# Sequential Substitutions in a Nanobody against a DUF2695 Domain-Containing Protein

Target, a DUF2695 domain-containing protein from Pseudonocardiaceae: MSQDKARRKQLREAHKAAERDRRIALCPLTEQELADLVADLEAAVELHGCDHSTRFAEVWAAAHGRDWADLDEGLAELGGYCDCEISVNCDPDTVFGR

Starting nanobody, with both chains numbered sequentially from the first residue shown: DVQLVESGGGSVQAGGSLRLSCAASGRTLDDYVMAWFRQAPGKEREFVVAIRWRSGSTSYADSVKGRFTISVDNAKDTVYLQMNSLKPEDTAVYYCAAFRLRRGGIPGESYWGLGTQVTVSS

All structures and all effects on binding described below were computed; none was measured in the laboratory.

## 1. Round 1: L101A

The substitution L101A, in CDR3 of the nanobody, scored above the parent and was carried forward. L101 had packed against E73 and E77, two acidic residues on a target helix. The smaller A101 packed on L26 and E77 instead. Nearby, the binder's R52 now packed on E73 and added a salt bridge to E77, while F99 gained contact with D21. Hydrogen bonds from S55 to D70 and from the backbones of R100 and R102 were lost. A plausible reading is that a bulky greasy side chain suited this acidic patch poorly, and that a small one left more room for R52.

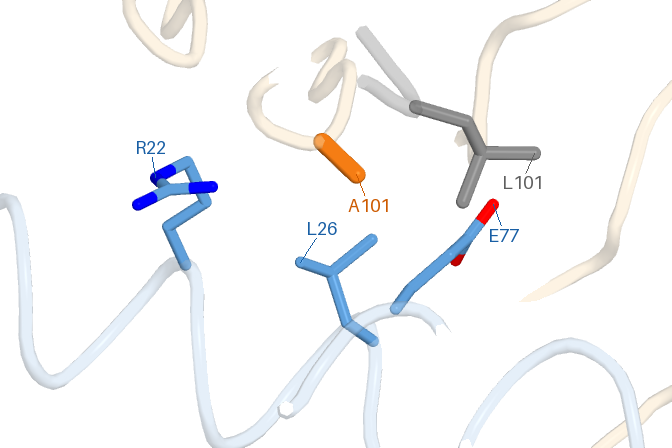
Close-up of L101A, with the old side chain in gray, the new one in orange and target residues R22, L26 and E77 in blue; the old binder is laid onto the new pose. Here and below, any dashes link polar atoms that lie close in one sampled model; the text goes by what most predictions agree on, which may be fewer bonds.

## 2. Round 2: F99T

F99T, also in CDR3, ranked far lower than the parent, which was retained. In the parent, the F99 ring lay against D21, R22 and A25 of the target. T99 gave up all three and packed only on L26. Threonine is smaller and has no aromatic ring, so the loss of broad contact surface probably accounts for much of the predicted drop.

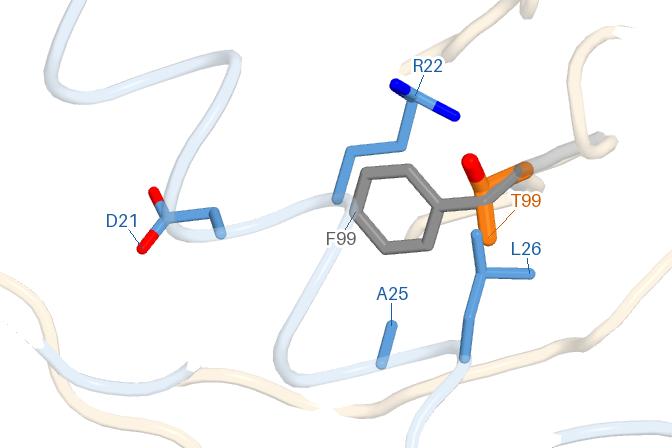
Close-up of F99T with target residues D21, R22, A25 and L26.

## 3. Round 3: A101R

Position 101 was revisited with A101R, and predicted affinity decreased; the parent stayed as it was. A101 had packed on L26 and E77. The arginine packed on E73 and E77 and formed a salt bridge with E73, a sensible pairing of opposite charges. Around it, however, R52 exchanged its packing on E73 for packing on D70, and F99 moved from D21 towards L26. S55 regained its hydrogen bond to D70. The new salt bridge may not have repaid the disturbance caused by a second long, positive side chain beside R52.

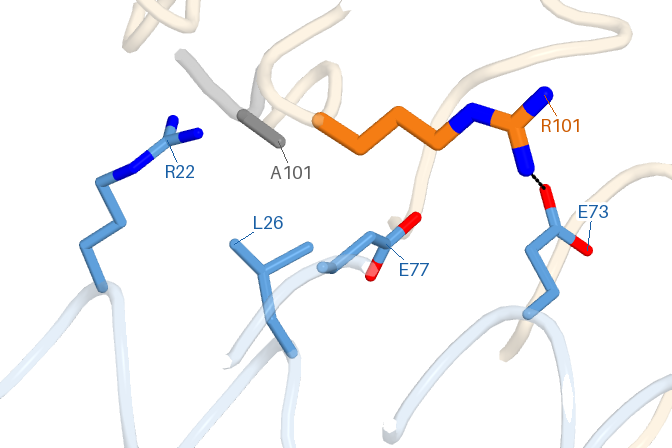
Close-up of A101R with target residues R22, L26, E73 and E77.

## 4. Round 4: R52H

With R52H, in CDR2, the nanobody was much less likely to bind, by the model, and the substitution was dropped. R52 had been heavily engaged: its side chain hydrogen-bonded to the backbone of L26, packed on E73 and made salt bridges to both E73 and E77. For H52 the prediction settled on no reliable placement, so its contacts cannot be compared. Histidine is shorter than arginine and often uncharged, which makes it a doubtful substitute between two acidic residues.

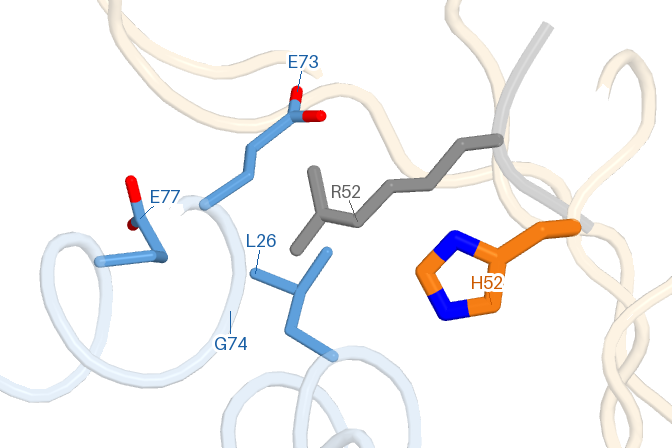
Close-up of R52H with target residues L26, E73, G74 and E77.

## 5. Round 5: V33L and S59D

Two substitutions were made together, V33L in CDR1 and S59D in CDR2, and the pair scored far below the parent, which was kept. V33 had packed on L26, a hydrophobic contact between like partners, while S59 had only grazed C27 and P28. Neither new side chain was positioned with confidence. L33 is slightly larger than valine and D59 brings a negative charge, but nothing here separates their effects, so the fall cannot be assigned to either.

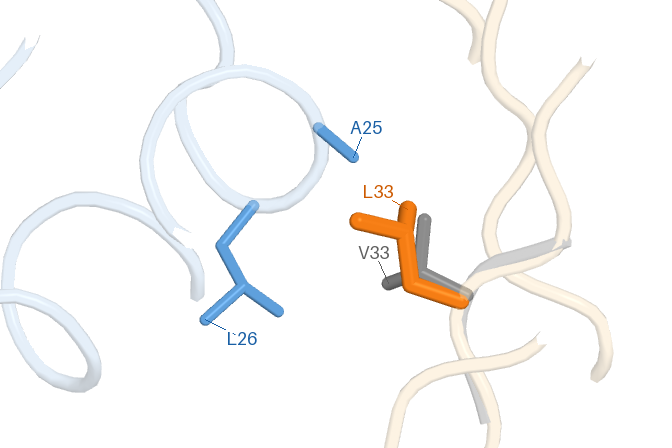
Close-up of V33L with target residues A25 and L26; the variant is laid onto the earlier design's pose.

## 6. Round 6: R52I

R52I is expected to reduce affinity severely, and the parent again went forward unaltered. The substitution removed the side chain that bridged E73 and E77 and reached the backbone of L26. Isoleucine is hydrophobic and uncharged, so it can form neither the salt bridges nor the hydrogen bond. That loss is the likeliest explanation, although the model offered no dependable pose from which to check it.

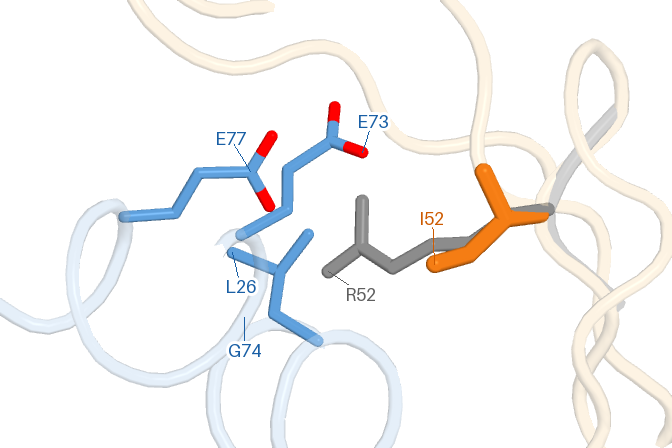
Close-up of R52I with target residues L26, E73, G74 and E77; the variant is laid onto the earlier design's pose.

## 7. Round 7: R52N and R102Q

R52N in CDR2 was combined with R102Q in CDR3. The double variant ranked lower than the parent and was not adopted. N52 packed on D70 and hydrogen-bonded to it, but the links to L26, E73 and E77 were gone. R102 had made only a slight contact with R22; at Q102, the backbone hydrogen-bonded to E77. S55 and the backbone of R100 also gained hydrogen bonds, to D70 and R22, while F99 left D21 for L26 and A101 lost E77. Asparagine is polar but neutral, so the missing positive charge at position 52 may have mattered, though the share due to R102Q is unknown.

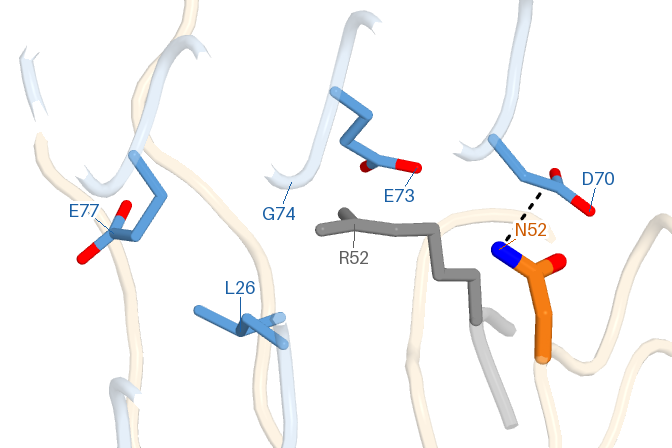
Close-up of R52N with target residues L26, D70, E73, G74 and E77.

## 8. Round 8: A35I

A35I, in CDR1, left the design far less likely to bind, by the model, and the parent was unchanged. A35 had touched A25 of the target only lightly. I35 could not be placed with confidence, so no contact explains the result directly. Isoleucine is considerably bulkier than alanine, and crowding at this position is a reasonable suspicion.

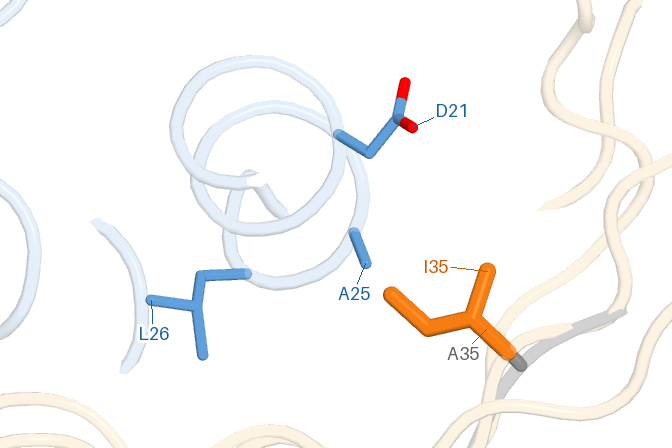
Close-up of A35I with target residues D21, A25 and L26; the variant is laid onto the earlier design's pose.

## 9. Round 9: A50V

The substitution A50V, in CDR2, scored below the parent and was set aside. V50 did pack on A25, which A50 had merely brushed. In the same model, framework residue F47 lost its packing on A25, and R52 gave up its contact with E73 and its salt bridge to E77, packing on D70 instead. R54 and S55 both gained bonds to D70. The larger valine may have gained its own contact at the expense of its neighbors.

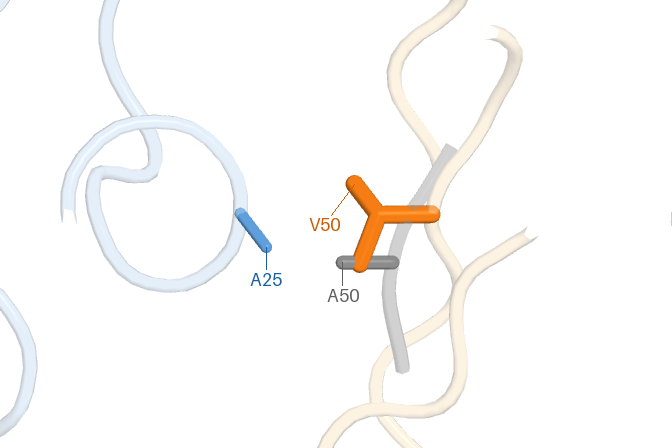
Close-up of A50V with target residue A25.

## 10. Round 10: A35F and A101H

A35F in CDR1 and A101H in CDR3 were introduced together. Predicted affinity decreased sharply, and neither substitution was retained. The parent's A35 sat lightly against A25, and its A101 packed on L26 and E77. Neither replacement received a trustworthy position. Both are much larger than alanine, so either could have caused crowding; the pair does not show which one did.

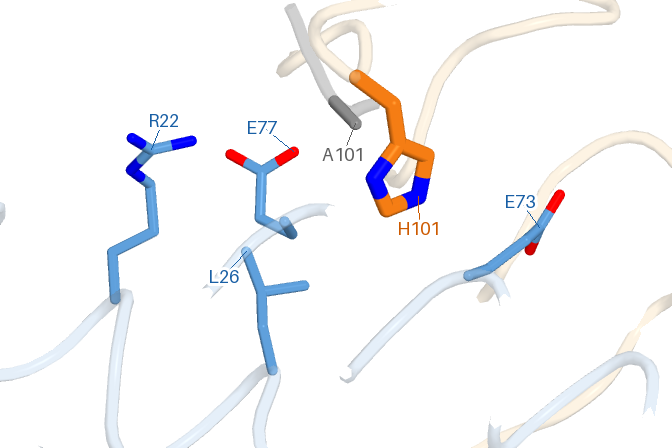
Close-up of A101H with target residues R22, L26, E73 and E77.

## 11. Round 11: R102H

R102H, in CDR3, ranked lower than the parent, which remained in place. R102 had made marginal contact with R22. At H102 the backbone formed a hydrogen bond to E77, seemingly a gain, but F99 lost its packing on D21. That loss may have contributed, yet the contacts alone do not settle why the variant fared worse.

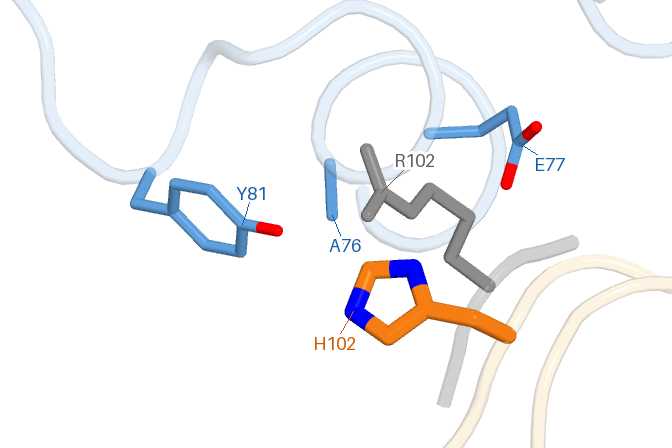
Close-up of R102H with target residues A76, E77 and Y81; the old binder is laid onto the new pose.

## 12. Round 12: E109W

E109W, late in CDR3, is expected to reduce affinity, and the parent was kept. E109 had lain at the edge of R22, where its negative charge faced a positive one. W109 hydrogen-bonded to R22 through its backbone but carried no charge. Elsewhere, R52 shifted from E73 and E77 towards D70, S55 bonded to D70, and F99 lost D21. Removing a favorable charge beside R22 may be part of the explanation.

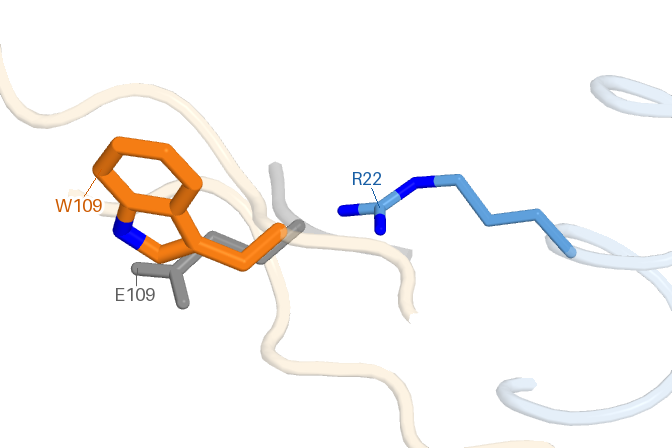
Close-up of E109W with target residue R22; the old binder is laid onto the new pose.

## 13. Round 13: F99W and E109N

F99W and E109N, both in CDR3, were tested as a pair, which scored far below the parent and went no further. W99 packed on the same D21, R22 and A25 as the phenylalanine had. N109 lost even the light contact that E109 had made with R22, and A101 no longer packed on E77, while the backbone of R102 gained a hydrogen bond to that residue. These changes look too modest for so large a drop, and the two substitutions cannot be told apart. Tryptophan's greater bulk is one possible cause.

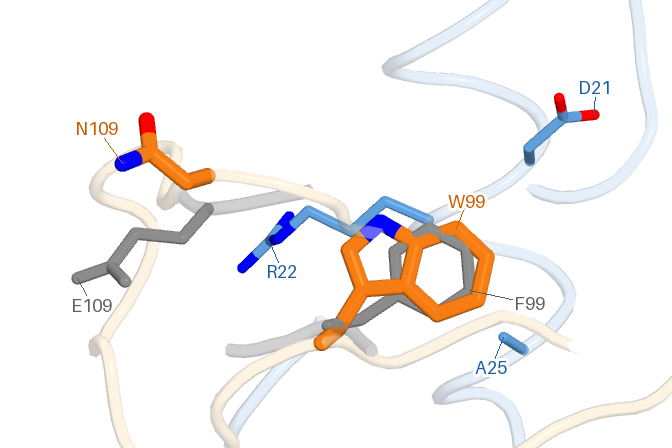
Close-up of F99W and E109N with target residues D21, R22 and A25.

## 14. Round 14: R102E and S110N

R102E and S110N, again both in CDR3, were made together. The double variant ranked higher than the parent and replaced it. S110 had only skimmed A18 and R22; N110 packed on R22 and hydrogen-bonded to it, a natural match between a polar amide and a charged side chain. E102 held no steady contact with the target, whereas R102 had touched R22 slightly. V33 also gained packing on A25, and S59 on P28. The contacts point towards N110, but the contribution of R102E was not isolated.

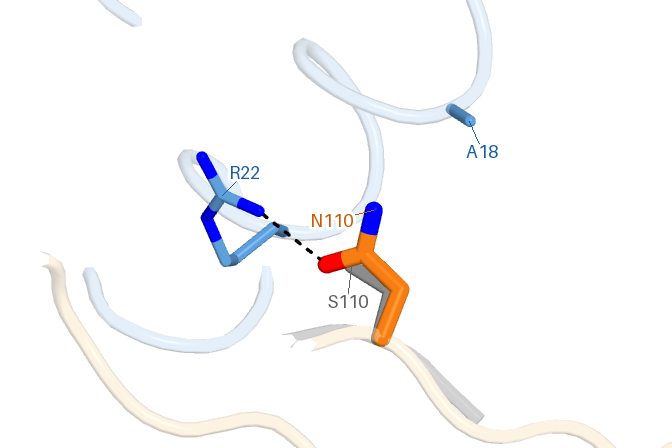
Close-up of S110N with target residues A18 and R22.

## 15. Round 15: A101K

Against the new parent, A101K was much less likely to bind, by the model, and was rejected. K101 kept the packing on E77 but lost that on L26, and V33 lost A25. Two bonds appeared elsewhere: a salt bridge from E44 to the target's R20, and a hydrogen bond from the backbone of R100 to R22. Lysine's positive charge formed no salt bridge with the nearby acids, so its extra length may have brought disruption without compensation.

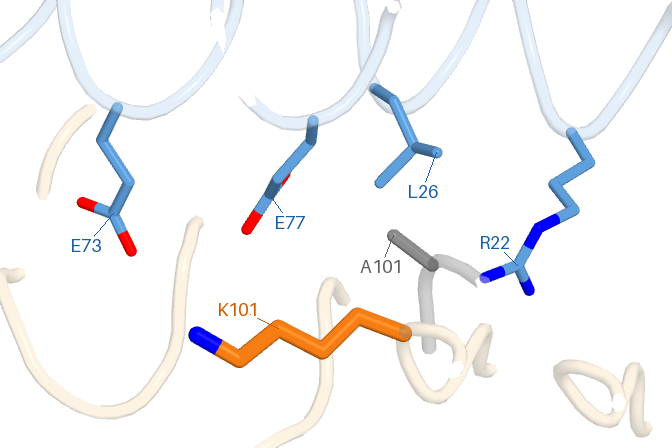
Close-up of A101K with target residues R22, L26, E73 and E77.

## 16. Round 16: R100W

For R100W, in CDR3, predicted affinity decreased, and the parent stood. R100 had made only a glancing contact with R22. The backbone of W100 hydrogen-bonded to R22, but A101 lost its packing on both L26 and E77, and N110 lost its hydrogen bond to R22. The bulky tryptophan may have disturbed these neighbors, costing more than the single new bond returned.

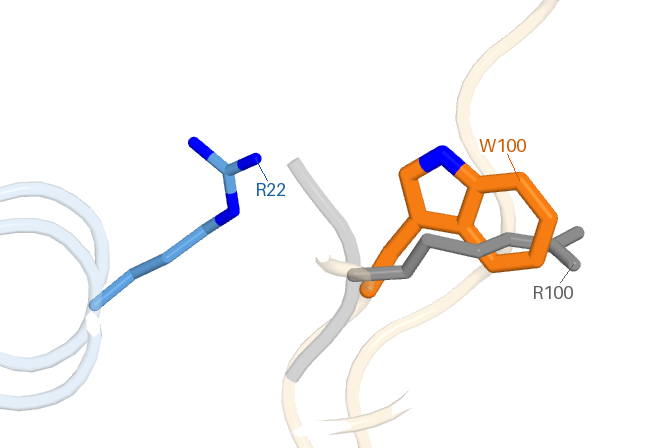
Close-up of R100W with target residue R22.

## 17. Final design and what the target favors

The best design overall was the parent from round 14, carrying L101A, R102E and S110N. It is predicted to bind far better than the starting nanobody.

Final nanobody: DVQLVESGGGSVQAGGSLRLSCAASGRTLDDYVMAWFRQAPGKEREFVVAIRWRSGSTSYADSVKGRFTISVDNAKDTVYLQMNSLKPEDTAVYYCAAFRAERGGIPGENYWGLGTQVTVSS

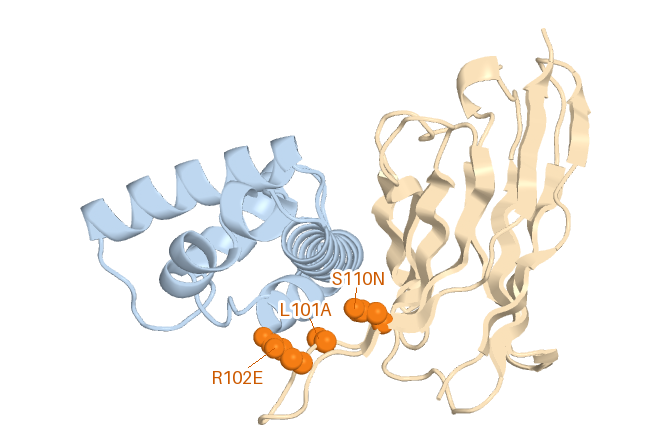
The whole final complex, with the target in pale blue, the binder in pale orange and the side chains that differ from the start as orange spheres.

The predictions favor a binder that meets the target's two characters at once: a hydrophobic strip around A25 and L26, and charged residues on either side. Position 52 calls for arginine, which can reach E73, E77 and the backbone of L26; histidine and isoleucine fared very badly there, and asparagine did poorly alongside R102Q. Position 99 favors phenylalanine over threonine, and probably over tryptophan, which was tried only together with E109N.

Small side chains are preferred at several points. At position 101, alanine outranked leucine, arginine and lysine, so adding positive charge near E73 and E77 is no guarantee of a gain. Alanine also appears best kept at positions 35 and 50. Near R22, asparagine at 110 looks helpful and E109 worth keeping, though the benefit of N110 was seen only with R102E. At position 102, histidine was unfavorable, and glutamate's own effect remains open.

The framework contacts, including E44 with R98, R45 with D21, and F37, F47 and W112 on the helix, were never varied. They are sensible to preserve, but their importance is untested. Above all, the predictions advise against bulk in tight positions and against judging a substitution by one new bond while its neighbors lose theirs.